# Tuning a minibinder against NudI

The surface this binder covers on NudI, a nucleoside triphosphatase from Bacillota, is built mostly from strands and loops, with a contribution from a helix. It includes the protein's N-terminus, many acidic side chains and several hydrophobic ones.

Target sequence: MSKAQFYYKNKNAPKPNKPNSIGIAAIIKFNDKVLLEKRVDSDRWSLIGGGLEVIESLEEGIVREIKEETGLNINDDHLKFWKIYSDPSRIASFPDGNILRLITAVYIVKLNKAHKLLCSEESEELRYFNLNELKYLNIAETHKHIIEDYINEGN

The binder is a helical miniprotein of 90 residues.

Starting binder sequence: STDEEVEALKKAPLTLADIKALAEKYKAELQEALDNRGTEEGRRNAAFQRRRLKRLGGVLIKKYKAHAAAGQPSEEVEDALISLRSHFYH

Structure prediction before any mutation:
């Protein structure tokens, strides 16, 4: 099956042909590990997150995505806004020809206890990774540079 | 409820033809919801349908992958799933 492709600062990236996409993502931590999901539609590891719906704030959206994709119930006092990634080189392309520029608001969630995780229909697997494992994973390029910044900034 | 639909779909023995038909049906449902975004109620429904159809679409992709892994890939089914998937980003 054809897969979505992701690009960051790549001269060979295709040019966007749709309106800018607003997304939300979470760096979810437990015991110094980061939670990632393996997406069915790209076979890439990615941060928990997704597209923002027109009827929700960024915070409402990330709480919803976390619940939908992991089963975790969090509230606003666990969320910490971190950064917005808006570099125009952040691009996703789909085999049907849709090409999107991605703007992503990133939140940090620190969990202080173990939780049972529920994998969504959109994911094949949820897994915690040590930070030193992340460079060996096949991570979507539009999330990979976010994770690298997180590591380089003192984590 | 969406949870009930998802569970029923997971249990259904779907052929490749069934998967294609459902992907086309879900795309049409999503397109209709997106077309009605001119009112506040229409925007709320579009958000609901996008979420519902993303979950159902995920089930279809997993079922298709099982067919493909069993030696039964289908370009027609892949095209239908790709077309549905792209609509989630509208």
């Amino acid at each position: 099956m054809s897969k979505a492709q992701f690009y960051y600062k790549n001269k060979n990236a295709p040019k966007p042909n749709k309106p800018n996409s607003i997304g939300i993502a979470a760096i979810i931590k437990f015991n110094d590990k980061v939670l990632l999901e393996k997406r069915v539609d790209s076979d890439r590891w990615s941060l928990i997150g997704g597209g923002l719906e027109v009827i929700e704030s960024l915070e409402e959206g990330i709480v919803r995505e976390i619940k939908e994709e992991t089963g975790l119930n969090i509230n606003d006092d666990h969320l910490k806004f971190w950064k917005i990634y808006s570099d125009p080189s952040r691009i996703a392309s789909f085999p049907d020809g849709n090409i999107l520029r991605l703007i992503t608001a990133v939140y940090i969630v620190k969990l202080n206890k173990a939780h049972k995780l529920l994998c969504s229909e959109e994911s094949e697997e949820l897994r915690y990774f040590n930070l030193n494992e992340l460079k060996y994973l096949n991570i979507a390029e539009t999330h990979k540079h976010i994770i690298e910044d997180y590591i380089n900034e003192g984590n | 409820s969406t949870d009930e639909e998802v569970e029923a779909l997971k249990k259904a023995p779907l052929t490749l033809a069934d998967i294609k038909a459902l992907a086309e049906k879900y795309k049409a449902e999503l397109q209709e919801a997106l077309d009605n975004r001119g009112t506040e109620e229409g925007r709320r429904n579009a958000a609901f349908q996008r979420r519902r159809l993303k979950r159902l679409g995920g089930v279809l992709i997993k079922k298709y992958k099982a067919h493909a892994a069993a030696g039964q890939p289908s370009e027609e089914v892949e095209d239908a799933l790709i077309s549905l998937r792209s609509h989630f980003y509208h």

At the start, binder helices 1 and 3 meet the target's acidic loop around Glu121, while helix 4 reaches from the target's Met1 to its Phe94 and Leu100. Each step makes a few replacements in the working design, the best binder so far. All structures and binding changes here are computed predictions, and none is measured.

1. Problem: What do Glu78→Arg and Ser86→Glu, both in helix 4, do to the starting binder? Solution: Predicted affinity is far lower. Glu78 originally rests against the target's Met1 and hydrogen-bonds to its backbone, while Ser86 bonds to target Asp96 and Asn98. A new carboxylate beside Asp96 could be repelled, but the variant cannot be placed reliably on the target, so that is only an inference.

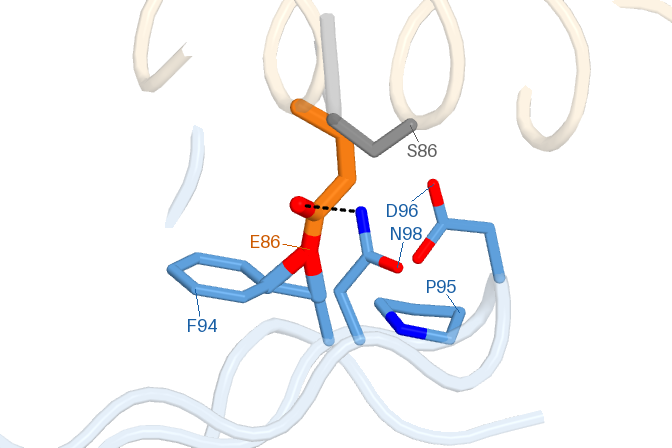
Ser86→Glu, with the old side chain in gray, the new one in orange and target Phe94, Pro95, Asp96 and Asn98 in blue. Throughout, dashed lines are the polar contacts of just the one model drawn; the discussion ignores those that don't recur across predictions.

2. Problem: How does the binder fare with Lys62→Tyr in helix 3 and Ser83→Lys in helix 4? Solution: It ranks lower than the starting design. Lys62 lies against target Val40 and bonds to the backbone of target Ser123, whereas Ser83 only grazes target Asp96. A rigid ring may be unable to mimic the flexible lysine, although there is no trustworthy model of the new complex to check.

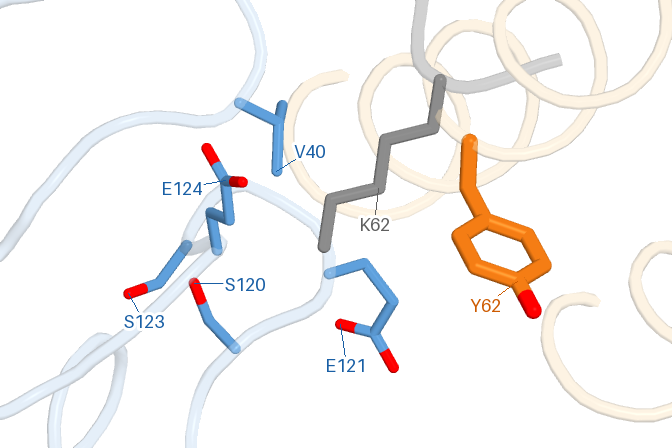
Lys62→Tyr beside target Val40, Ser120, Glu121 and Ser123.

3. Problem: What follows from Arg51→Glu in helix 3 together with Leu81→Trp in helix 4? Solution: The pair is computed to be unfavorable. Arg51 sits near the target's similarly charged Arg64 but also forms a salt bridge with its Glu68, which glutamate cannot do. Tryptophan may also be too bulky where Leu81 meets target Met1. The variant's placement is too uncertain to separate these explanations.

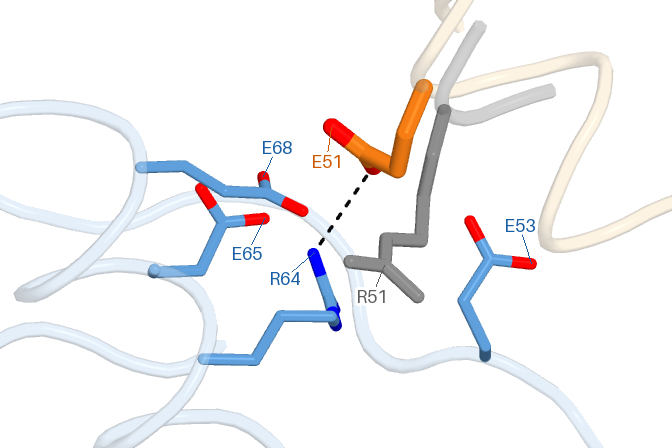
Arg51→Glu among target Glu53, Arg64, Glu65 and Glu68.

4. Problem: What is the effect of Ile82→Ala and Ser86→Tyr, one turn apart in helix 4? Solution: Predicted affinity is higher, and this becomes the working design. Tyr86 trades serine's hydrogen bonds for packing against target Lys18, Phe94, Asn98 and Leu100. Ala82 keeps isoleucine's contact with target Pro95 but lets go of Asp96. The ring plausibly covers a partly hydrophobic patch that serine cannot reach, though the replacements are not tested separately.

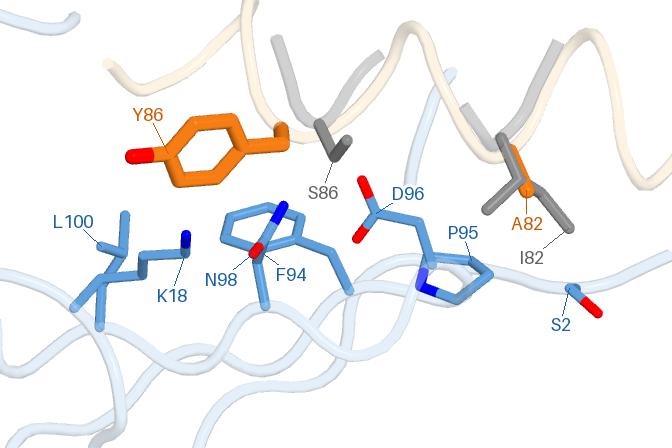
Ser86→Tyr and Ile82→Ala with target Lys18, Phe94, Pro95, Asn98 and Leu100.

5. Problem: Where do Arg44→Gly and Arg50→Asn in helix 3, plus Tyr86→His, leave the binder? Solution: It ranks far lower, and no dependable arrangement of the complex emerges. Arg44 only brushes target Ile55, but Arg50 supplies a salt bridge to target Glu53, and Tyr86 covers the target's Phe94 patch. Losing the charge, shrinking the ring and putting flexible glycine into a helix could each contribute.

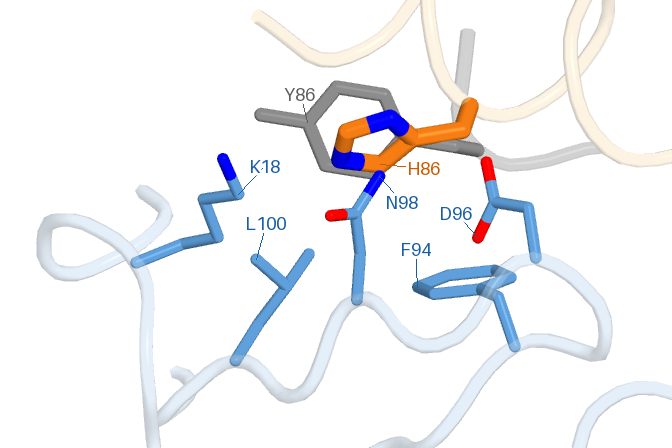
Tyr86→His near target Lys18, Phe94, Asn98 and Leu100.

6. Problem: What happens when helix 4 takes Ala82→Ile, Arg85→His and Tyr86→Ser? Solution: The combination is predicted to destabilize the complex. Ile82 reaches the target's N-terminus, but Ser86 bonds to target Asp96 and leaves the Phe94 patch. His85 holds on to target Asp41 while losing arginine's contact with Pro95. Since two replacements undo step 4, the result fits a role for the tyrosine and says little about histidine alone.

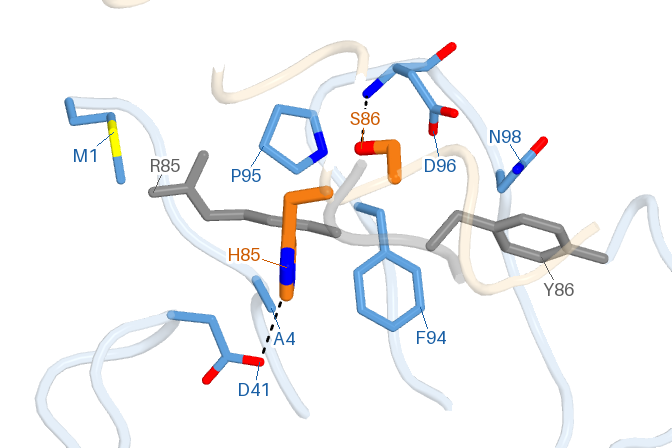
Arg85→His and Tyr86→Ser with target Asp41, Phe94, Pro95 and Asp96.

7. Problem: How do Arg51→Tyr and Ile61→Tyr in helix 3 combine with Tyr89→Lys in helix 4? Solution: Together they are predicted to be harmful. Tyr89 nestles against target Phe6 and Phe94 and hydrogen-bonds to Asp41, whereas Lys89 hardly engages the surface. Tyr51 touches target Glu68 without the former salt bridge, and the binder shifts. Tyr61 adds a contact with target Asp41, apparently too little to compensate.

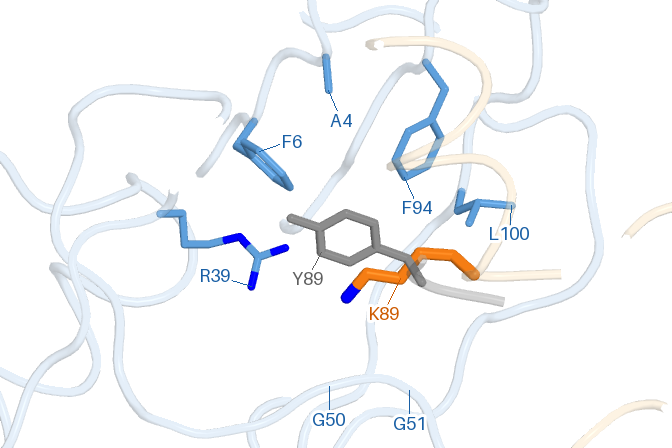
Tyr89→Lys beside target Phe6, Arg39, Phe94 and Leu100.

8. Problem: What comes of Glu29→Gln in helix 2 and Arg85→Phe in helix 4? Solution: Predicted affinity is lower, so the design from step 4 stays. Binder position 29 has no lasting target contact with either side chain. Phe85 rests on target Asp41 but gives up arginine's hydrogen bond to that residue's backbone, along with its contact with target Pro95. In this setting the ring seems to gain nothing in exchange.

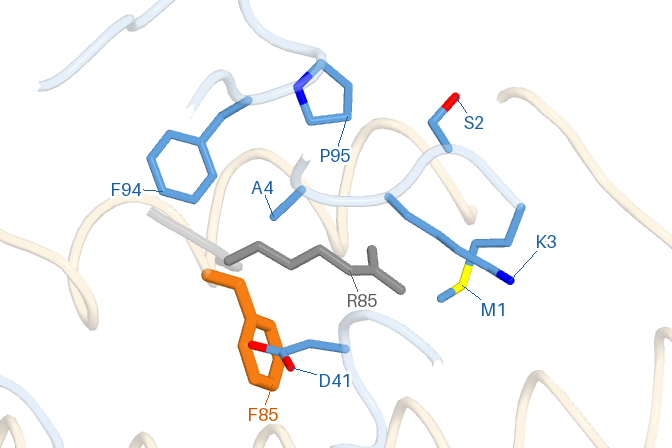
Arg85→Phe with target Met1, Lys3, Asp41 and Pro95.

9. Problem: And if Arg85→Phe comes with Arg44→Glu in helix 3 and Ser74→Asp in a loop? Solution: Predicted affinity is far higher, and all three replacements enter the working design. Phe85 now lies against target Met1, Lys3 and Pro95 as well as Asp41. Glu44 settles onto target Ile55, which arginine only skims, while Asp74 makes no persistent contact. The fuller packing may explain the gain, but step 8 shows that phenylalanine cannot take the credit alone.

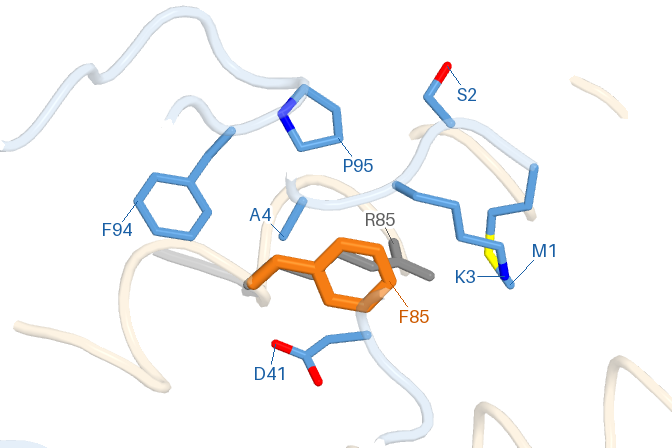
Arg85→Phe with target Met1, Lys3, Asp41 and Pro95.

10. Problem: What do Lys10→Asn, Lys54→Arg and Tyr89→Val, in helices 1, 3 and 4, bring? Solution: They are computed to be strongly unfavorable. Asn10 loses the salt bridge to target Glu121. Val89 still touches target Phe6 and Phe94 but lacks tyrosine's hydrogen bonds to Arg39 and Asp41, suggesting that hydrophobic contact is insufficient here. Arg54 adds a salt bridge to target Glu68 without rescuing the set.

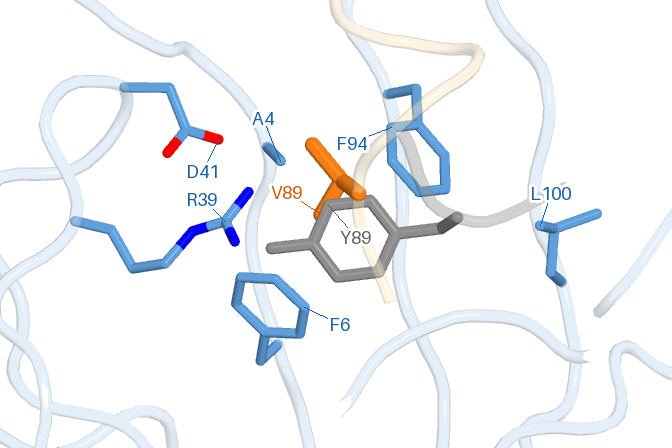
Tyr89→Val among target Phe6, Arg39, Asp41 and Phe94.

11. Problem: How does the binder respond to the neighboring replacements Phe85→Tyr and Tyr86→Lys? Solution: It ranks far below the working design. The binder shifts, and Tyr85 leaves target Met1, Lys3 and Pro95 to lie against Asp41 and Glu122. Lys86 gains a salt bridge to target Asp96 but loses Lys18 and Leu100. The new charge pair appears to be a poor exchange for the packing of the original rings.

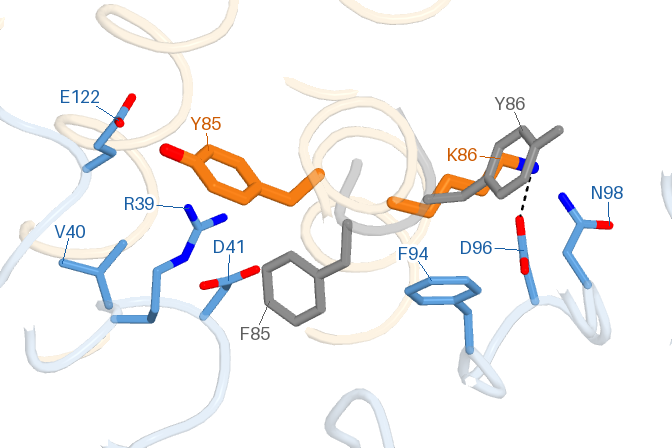
Phe85→Tyr and Tyr86→Lys with target Asp41, Phe94, Asp96 and Glu122.

12. Problem: What is the result of Arg37→Ile in a loop, with Ala82→Ile and Phe85→Arg in helix 4? Solution: These are predicted to destabilize the complex greatly. Ile37 scarcely meets target Val54, and Ile82 spreads onto target Lys3, Ala4 and Asp41. Arg85 forms salt bridges with target Asp41 and Glu122 but approaches the positive Arg39. The binder moves, and its Lys10 and Lys65 lose their bridges to target Glu121 and Asp43, so the local gains may come at the expense of overall fit.

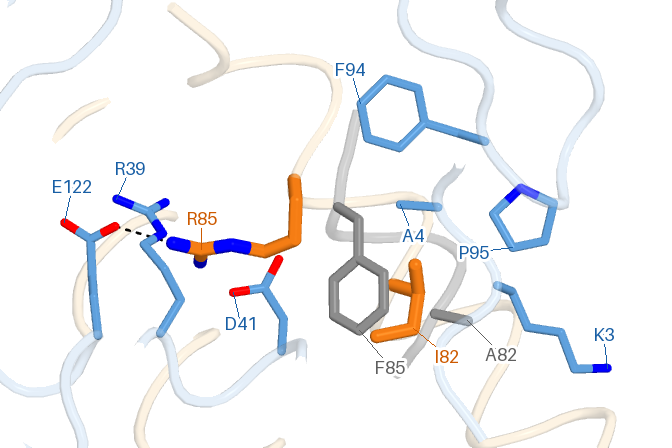
Phe85→Arg and Ala82→Ile near target Lys3, Arg39, Asp41, Pro95 and Glu122.

13. Problem: How do Val59→Ala in helix 3 and Tyr86→Glu in helix 4 compare with the working design? Solution: The variant ranks lower. Ala59 largely loses valine's contact with target Glu121. Glu86 touches target Phe94 and hydrogen-bonds to Asn98, but it abandons Lys18 and Leu100 and brings negative charge close to Asp96. Repulsion and reduced packing are both plausible costs.

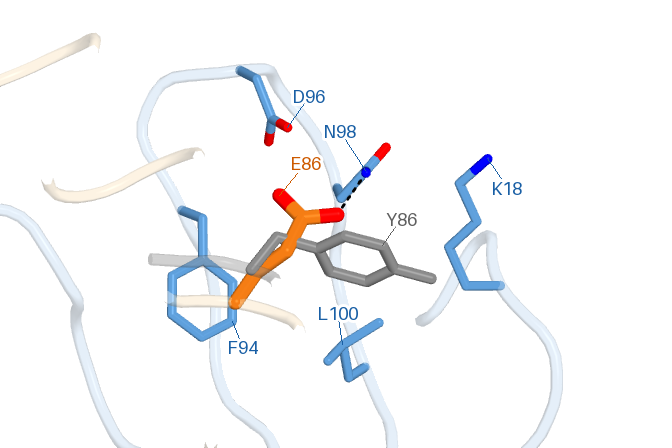
Tyr86→Glu beside target Lys18, Phe94, Asp96, Asn98 and Leu100.

14. Problem: What changes with Lys62→Arg in helix 3 and Phe85→Leu in helix 4? Solution: The pair is predicted to be harmful. Arg62 leaves target Val40 but adds a hydrogen bond to the backbone of Glu121. Leu85 touches the same target residues as phenylalanine, while binder Tyr89 loses a backbone hydrogen bond to target Ser21. A flat ring may fit better at position 85, but the contacts do not clearly explain the result.

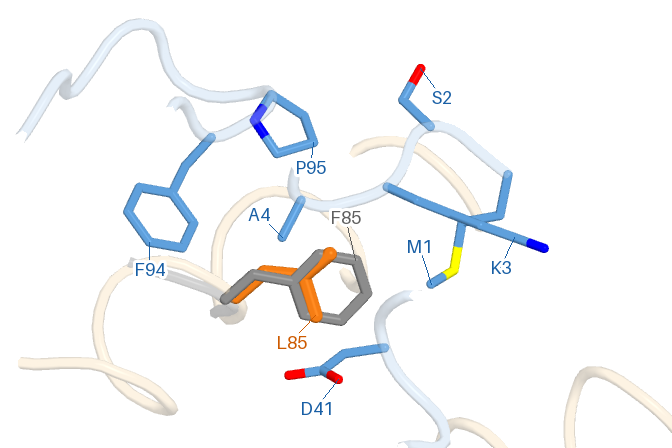
Phe85→Leu among target Met1, Lys3, Asp41 and Pro95.

15. Problem: What does Phe85→Tyr do alongside His90→Gln at the binder's C-terminus? Solution: Predicted affinity is much lower. Of phenylalanine's target partners, Tyr85 keeps only Asp41, and Gln90 loses histidine's hold on target Ser21 and Leu100. Binder Tyr86 also slips off target Lys18 and Leu100. As in step 11, the added hydroxyl may keep the ring from seating between target Met1 and Pro95, although neither step isolates it.

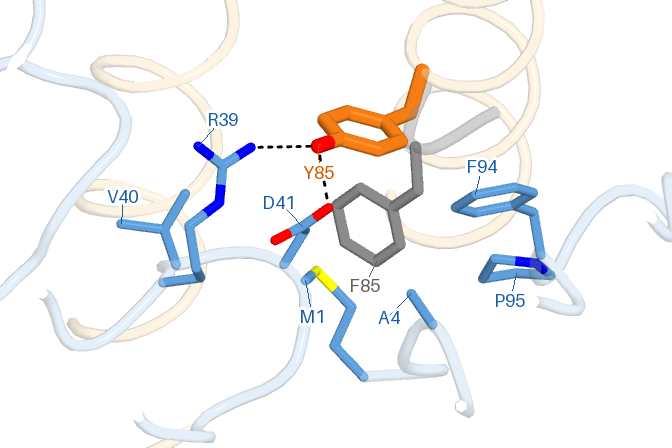
Phe85→Tyr with target Met1, Arg39, Asp41 and Pro95.

The best design overall is the one from step 9, which ranks far higher than the start. It carries Ile82→Ala and Ser86→Tyr from step 4, plus Arg44→Glu, Ser74→Asp and Arg85→Phe.

Final binder sequence: STDEEVEALKKAPLTLADIKALAEKYKAELQEALDNRGTEEGRENAAFQRRRLKRLGGVLIKKYKAHAAAGQPDEEVEDALASLFYHFYH

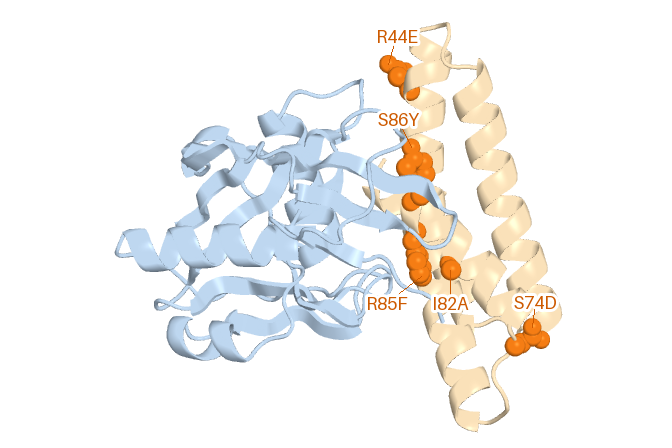
The final complex, with the target in pale blue, the binder in pale orange and side chains that differ from the start as orange spheres.

Against this target, the predictions favor an aromatic cluster on binder helix 4. Phenylalanine at 85 lies against target Met1, Lys3, Asp41 and Pro95, though its benefit seems to depend on the accompanying replacements. Tyrosine at 86 covers the target's Phe94 and Leu100 patch, and tyrosine at 89 combines ring packing with hydrogen bonds to target Arg39 and Asp41. The top-ranked binder flanks these with a small alanine at 82 and histidine at 90, while its Glu78 and Leu81 hold target Met1.

Elsewhere, the predictions favor keeping positive side chains at binder positions 10, 50, 51, 54, 55 and 65, opposite the target's acidic residues, and lysine at 62 to reach the backbone of the target's acidic loop. Lower-ranked designs remove some of those salt bridges, put small or charged residues at 86 or 89, or exchange Phe85 for tyrosine, leucine or arginine. Because every step combines replacements, these preferences are inferred from groups of changes and are best supported at positions 85 and 86, where several variants can be compared.